# Designing a minibinder against bacterial ThiS

A phenylalanine on a strand near the C-terminus marks this site on the bacterial thiamine biosynthesis protein ThiS. The starting minibinder, 65 residues long, pairs its first strand with that strand and lays its second helix alongside. All structures and binding outcomes here come from computer prediction, not measurement.

Target sequence: MQIIWDSPLQMNSLTVGKDTIWHKGMKITDLLIELKETRPVVGVLINGIYVSRSNFDKTKVPDKAHVEFILWREGMSLRELVSYHKEEGYVCAATIDGLLIPENNFDQTTIPRDAVVEFITFVEGG

Starting binder: GVREVRVGGMRFNPDEVSEREALEAVRRYKEREGKRSPAARRYAERLMRAIKAAFALLREYRRRQ

The predicted pose of the binder on its target:
Amino acid sequence: MQIIWDSPLQMNSLTVGKDTIWHKGMKITDLLIELKETRPVVGVLINGIYVSRSNFDKTKVPDKAHVEFILWREGMSLRELVSYHKEEGYVCAATIDGLLIPENNFDQTTIPRDAVVEFITFVEGG
Amino acid sequence: GVREVRVGGMRFNPDEVSEREALEAVRRYKEREGKRSPAARRYAERLMRAIKAAFALLREYRRRQ
């Protein structure tokens, strides 16, 4: 038996059902356990859609979903986290554990370890 | 103009869904799930505050356009 010790987040992304096992009803928390991820994860992108830590135990991962993990780092700014936002739209504000942070404060706002960060996004038409 | 607001896992067209309608949807979720799940209750409460903030920010954003 050979021990393979890949850091799951060295790739920053994976496809469920291809790069790791998938089962019906799998949640993001189950995926992190399966991958043995012990590093602090700020949020996850499922098919490009941001999911905050508060929803990890409620969000089903579709079979064959593309999943990206966003790792927390000491000194990580809110601007850095928002830069992972791949969806269309303008992130006009975010909340950190419920505290509203407007866009013009993103650069000077540091994300605490284990924070719940939610985005408020406006999508333009036309 | 803004055709969609995204907040806390919710997505809606603010010209088709009013602040009151969005808050009512979360209130019903809270009623349904919040008794047996303190986490669901806390999530719903945060989301209601975030929805109020989102509509306030949208009003200001539109005024500046």

Each step makes replacements in the parent sequence, the best binder so far. Replaced residues always belong to the binder.

## 1. Val2Ala + Leu57Glu

What does Val2Ala + Leu57Glu do? Predicted binding is reduced, and no reliable pose emerges. Val2 on the first strand and Leu57 on the second helix both rest against target Phe122. Shrinking one and charging the other probably strips the ring of hydrophobic cover.

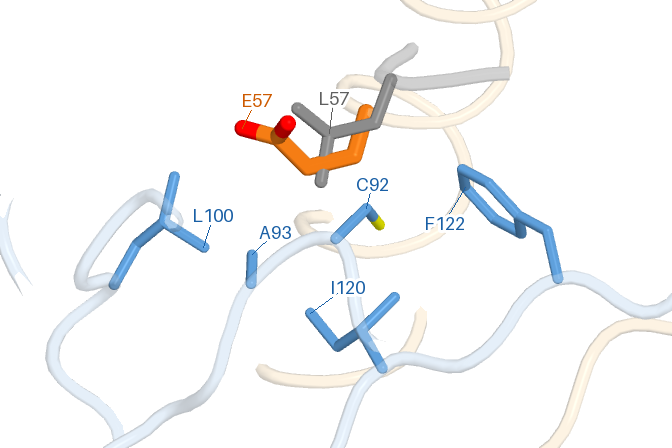
Leu57Glu near target Leu100, Ile120 and Phe122, with the old side chain gray, the new one orange and target residues blue. The close-ups each come from a single predicted structure, whose polar contacts are dashed; some don't hold up in repeat predictions, and the text doesn't count them.

## 2. Arg6Met + Ala50Thr

How does Arg6Met + Ala50Thr compare? Predicted binding is improved, and this becomes the parent sequence. Met6 gives up arginine's salt bridges to target Glu87 and Glu88 but lies against Thr121 and Val123. On the second helix, Thr50 meets target Ile120, which alanine only grazed, and binder Ala54 joins it. The added packing may explain the gain.

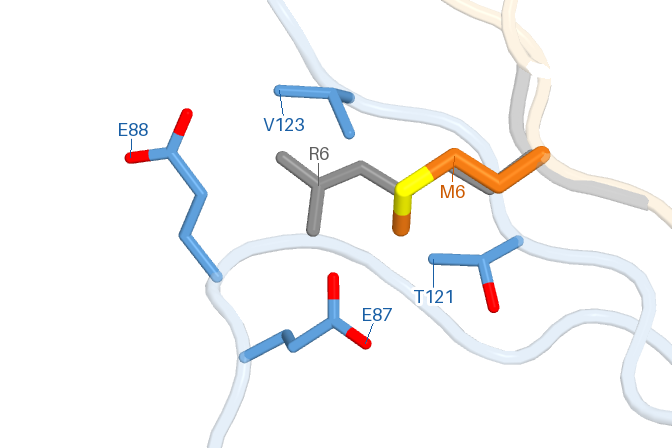
Arg6Met beside target Glu87, Glu88, Thr121 and Val123.

## 3. Arg3Lys + Tyr61Glu

What follows from Arg3Lys + Tyr61Glu? The variant is a poorer predicted binder. Lys3 keeps the strand pairing but lacks arginine's salt bridge to target Glu88. Late in the second helix, Glu61 hydrogen-bonds to target Tyr90, but loses tyrosine's packing on Phe122 and brings negative charge near Glu124.

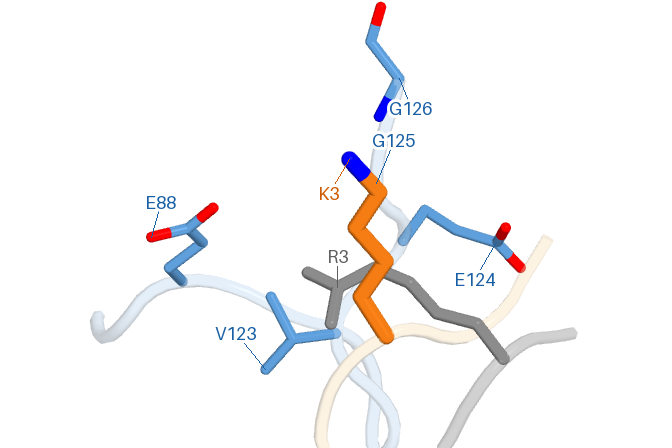
Arg3Lys beside target Glu88 and Val123 through Gly126.

## 4. Val5Ile + Tyr61Glu

How does Val5Ile + Tyr61Glu fare? Predicted binding is reduced. Ile5 touches target Phe122 as valine did, while Glu61 again approaches the like-charged Glu124. Binder Ala54, Leu57 and Leu58 lose hydrophobic contacts. Glutamate, shared with step 3, is the likelier cause.

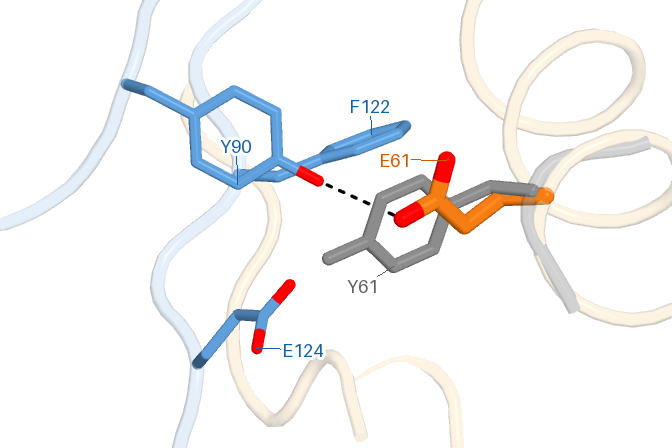
Tyr61Glu near target Tyr90, Phe122 and Glu124.

## 5. Ala54Tyr + Leu58Trp

What happens with Ala54Tyr + Leu58Trp? Predicted binding is greatly reduced, with no dependable pose. In the parent, these helix positions meet target Ile120 and Phe122, respectively. Large aromatic rings may not fit so close to the target strand.

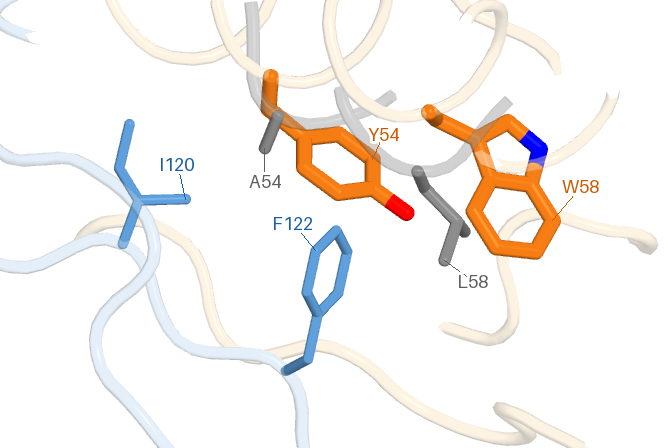
Ala54Tyr + Leu58Trp near target Ile120 and Phe122.

## 6. Arg3Met + Tyr61Glu

Where does Arg3Met + Tyr61Glu lead? It gives a much poorer predicted binder whose placement is uncertain. Methionine cannot form Arg3's salt bridge to target Glu88. The drop exceeds that with lysine in step 3, suggesting that positive charge matters here.

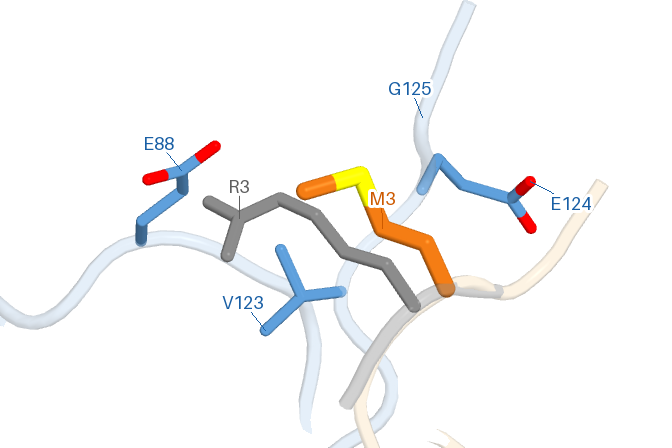
Arg3Met near target Glu88, Val123, Glu124 and Gly125.

## 7. Arg11Tyr + Leu57Gln

What is the effect of Arg11Tyr + Leu57Gln? Predicted binding is reduced, and the pose is unreliable. Arg11, on the second strand, formed a salt bridge with target Glu87, while Leu57 sat among Cys92, Leu100 and Phe122. Losing the charge or putting an amide in that hydrophobic patch could be responsible.

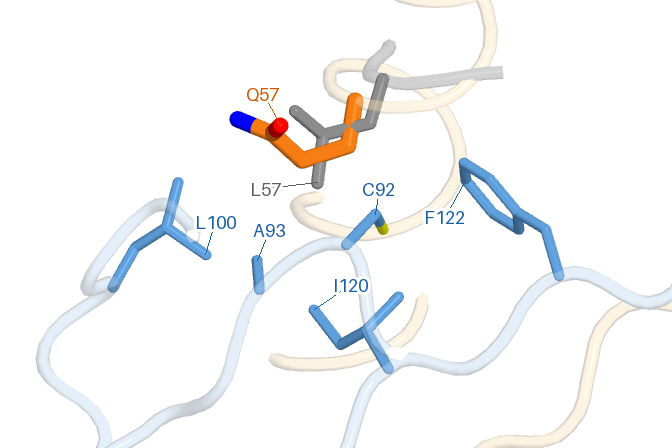
Leu57Gln near target Cys92, Leu100 and Phe122.

## 8. Met6Arg + Arg49Lys

How does Met6Arg + Arg49Lys perform? Predicted binding is essentially unchanged, so the parent sequence stays. Arg6 trades side-chain packing on target Thr121 for a salt bridge to Glu87. Neither residue at helix position 49 makes steady contact. This hints that Thr50 mattered more than Met6 in step 2.

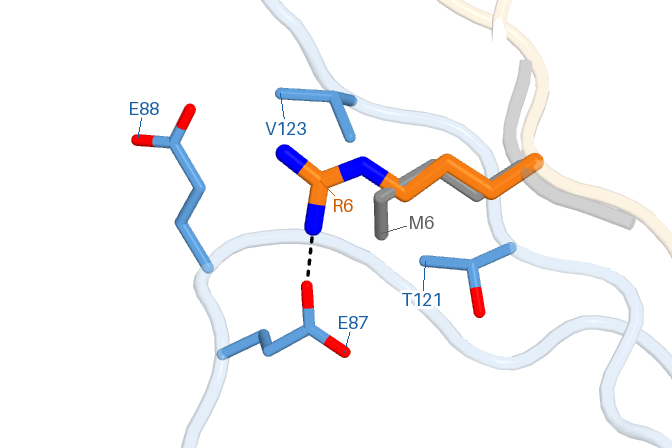
Met6Arg beside target Glu87, Glu88, Thr121 and Val123.

## 9. Arg3Leu + Ala53Asn

What comes of Arg3Leu + Ala53Asn? Predicted binding is sharply reduced, leaving no trustworthy pose. Leucine removes the charge that paired with target Glu88, and asparagine puts a polar group where helix residue Ala53 touched Leu100. Both plausibly contribute.

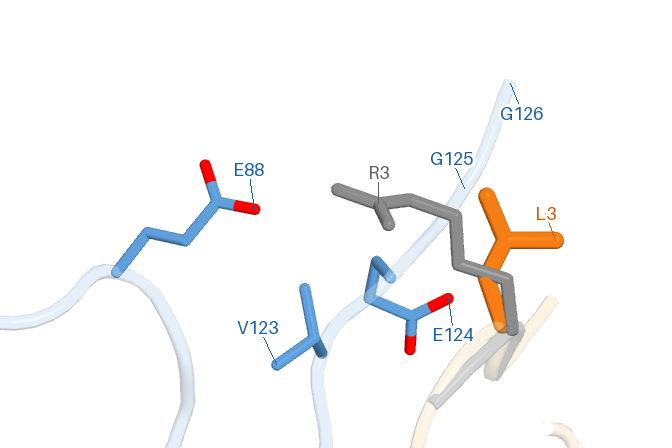
Arg3Leu overlaid on the parent's pose, near target Glu88 and Val123 through Gly126.

## 10. Ala54Glu + Leu58Met

What does Ala54Glu + Leu58Met change? The result is a far poorer predicted binder with no settled position. Methionine could plausibly replace leucine against target Phe122, so suspicion falls on glutamate, which is larger than alanine and brings charge toward Ile120.

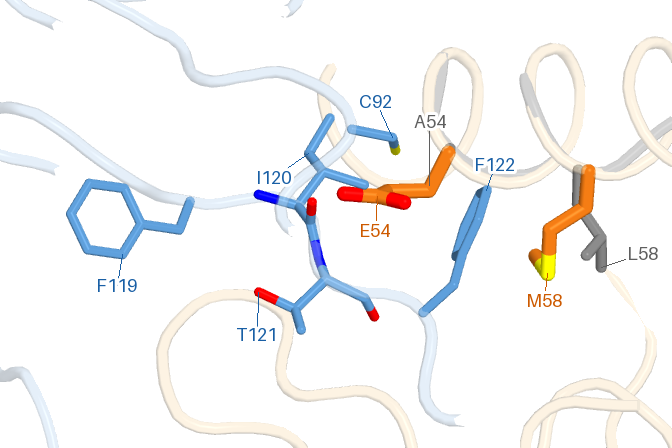
Ala54Glu + Leu58Met overlaid on the parent's pose, near target Cys92 and Phe119 through Phe122.

## 11. Glu4Tyr + Arg46His

How does Glu4Tyr + Arg46His turn out? Predicted binding is reduced. Tyr4 retains the backbone pairing and packing with target Val123. On the second helix, His46 keeps arginine's contact with target Gly98 and adds hydrogen bonds to Thr95 and the Gly98 backbone. These contacts do not explain the decline.

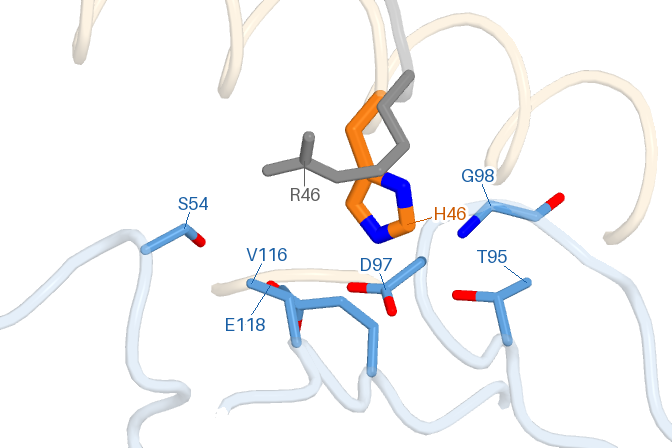
Arg46His near target Thr95, Asp97 and Gly98.

## 12. Tyr29Lys + Arg46Ala

What results from Tyr29Lys + Arg46Ala? Predicted binding is greatly improved, making this the parent sequence. On the first helix, Lys29 lies against target Lys58, which tyrosine scarcely reached. Ala46 meets target Asp97, whereas arginine met Gly98.

Binder Gly8 gains a backbone hydrogen bond to target Asn55, Glu33 reaches Lys58, and Arg42 forms a salt bridge with Asp97, although binder Val7 and Leu57 lose some packing. A smaller residue at 46 may let the helices settle against the target's loops, but neither replacement is tested alone.

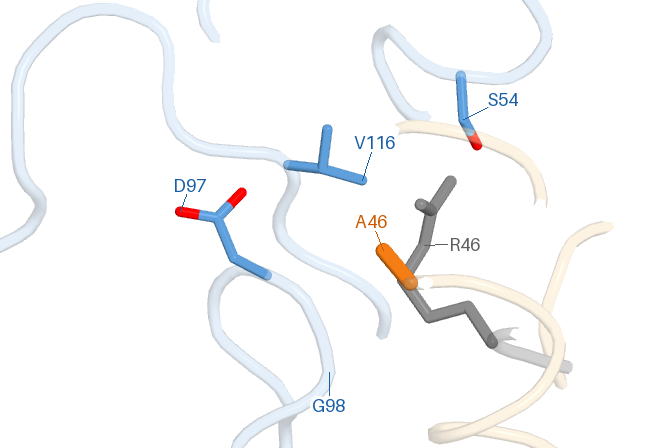
Arg46Ala near target Ser54, Asp97, Gly98 and Val116.

## 13. Ala46Gly + Ala53Leu

What happens after Ala46Gly + Ala53Leu? Predicted binding is reduced. Leu53 packs more fully on target Leu100 and binder Tyr43 reaches Glu118, but Gly46 makes no steady contact. The links to target Asn55 and Asp97 disappear, along with Lys29's packing on Lys58. Glycine may loosen the helix, or leucine may displace it.

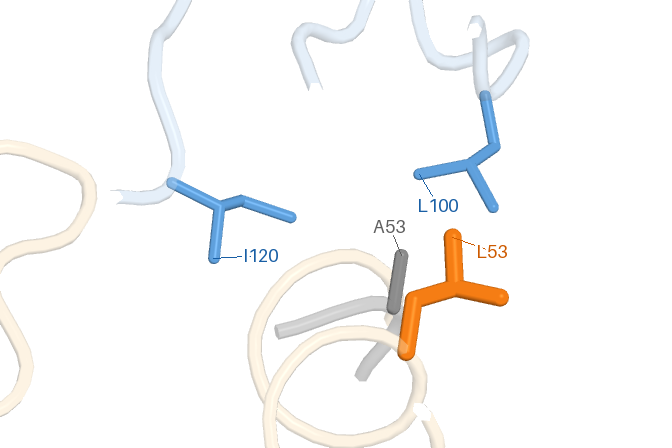
Ala53Leu beside target Leu100 and Ile120.

## 14. Met6Arg + Tyr43Phe

Where does Met6Arg + Tyr43Phe leave the design? It is a much poorer predicted binder. Arg6 forms a salt bridge with target Glu87, while binder Arg11 loses its own. On the second helix, Phe43 loses tyrosine's packing on target Ser54 and Val116, and binder Gly8 and Lys29 also detach. The missing hydroxyl is the likelier cause, since Arg6 was tolerated in step 8, though in a different parent.

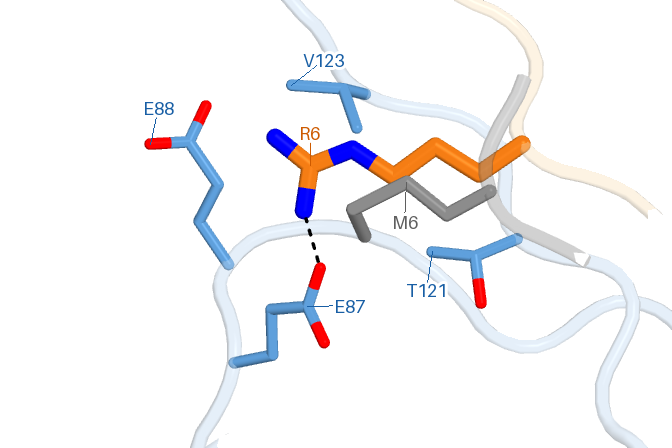
Met6Arg near target Glu87, Glu88, Thr121 and Val123.

## 15. Glu4Asp + Arg49Lys

What does Glu4Asp + Arg49Lys bring? Predicted binding is about the same, and the parent sequence is kept. Asp4 preserves the pairing with target Val123. Lys49 still touches target Gly98 but drops arginine's hydrogen bond to the Asp97 backbone. Binder Lys35 gains a salt bridge to target Asp57 and Arg3 leaves Glu124, so gains and losses may cancel.

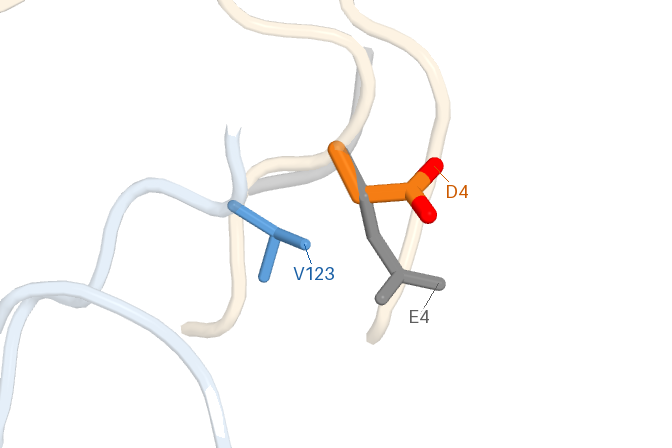
Glu4Asp beside target Val123.

## 16. Leu57Val + Tyr61His

How does Leu57Val + Tyr61His compare? This is a better predicted binder and becomes the parent sequence. Leu57 touched target Leu100 and Ile120, whereas Val57 meets Cys92, Leu100 and Phe122. His61 keeps tyrosine's packing on Phe122 and hydrogen bond to Glu124. Smaller side chains with similar chemistry may seat the helix more snugly.

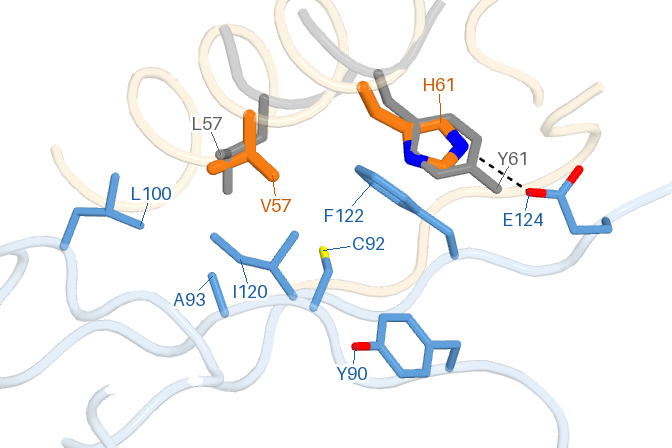
Leu57Val + Tyr61His near target Cys92, Leu100, Ile120, Phe122 and Glu124.

## 17. Val2Ile + Ala54Thr

What follows from Val2Ile + Ala54Thr? Predicted binding is effectively unchanged, so neither replacement is kept. Ile2 still meets target Phe122 but loses a backbone hydrogen bond to Glu124, and Thr54 touches Ile120 as alanine did. Binder Val7 gains packing while Met6 and His61 lose some, and Arg42 loses its salt bridge. Modest enlargement seems tolerated.

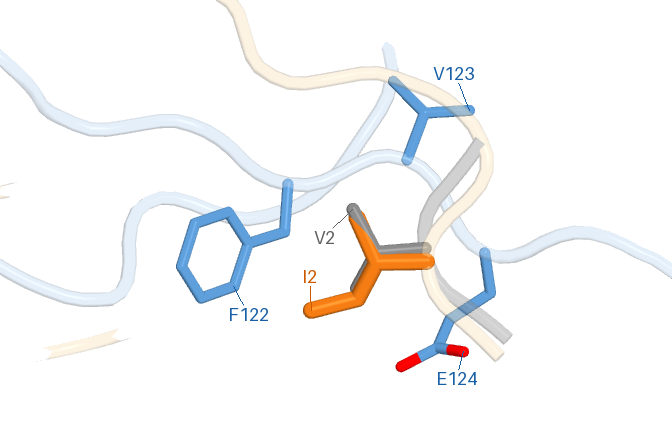
Val2Ile beside target Phe122, Val123 and Glu124.

## What this target wants from a binder

The best design, from step 16, carries Arg6Met + Tyr29Lys + Arg46Ala + Ala50Thr + Leu57Val + Tyr61His. It is a far better predicted binder than the start, with a confidently modelled interface.

Final binder: GVREVMVGGMRFNPDEVSEREALEAVRRKKEREGKRSPAARRYAEALMRTIKAAFAVLREHRRRQ

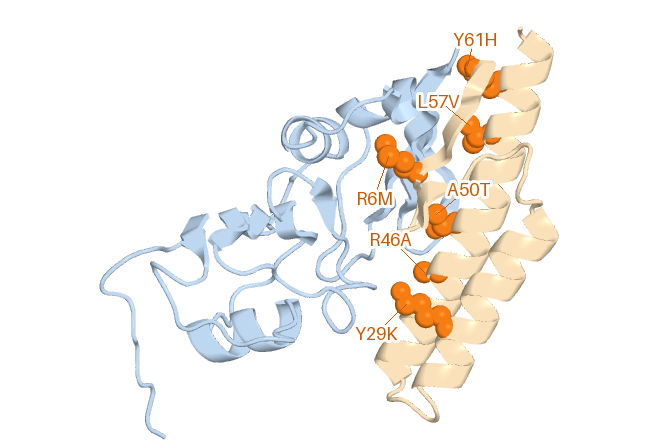
The final complex, with the target pale blue, the binder pale orange and side chains that differ from the start as orange spheres.

The predictions favor a first strand paired with target Thr121 through Gly125, with Arg3 reaching Glu88. They favor hydrophobic residues at binder positions 2, 5, 57 and 58 around target Phe122, and small ones at 53 and 54 against Leu100 and Ile120. Position 61 suits a ring that can hydrogen-bond to Glu124.

Farther along the interface, they favor Thr50 against target Thr95 and Glu118, Ala46 and Arg42 at Asp97, Lys29 and Glu33 at Lys58, and Tyr43, which hydrogen-bonds to Arg53 in the final model.

Because replacements come in pairs, individual effects remain inferences. Still, the predictions argue against glutamate at 61, polar residues at 57, large or charged residues at 54, glycine at 46, and giving up Arg3 or the Tyr43 hydroxyl.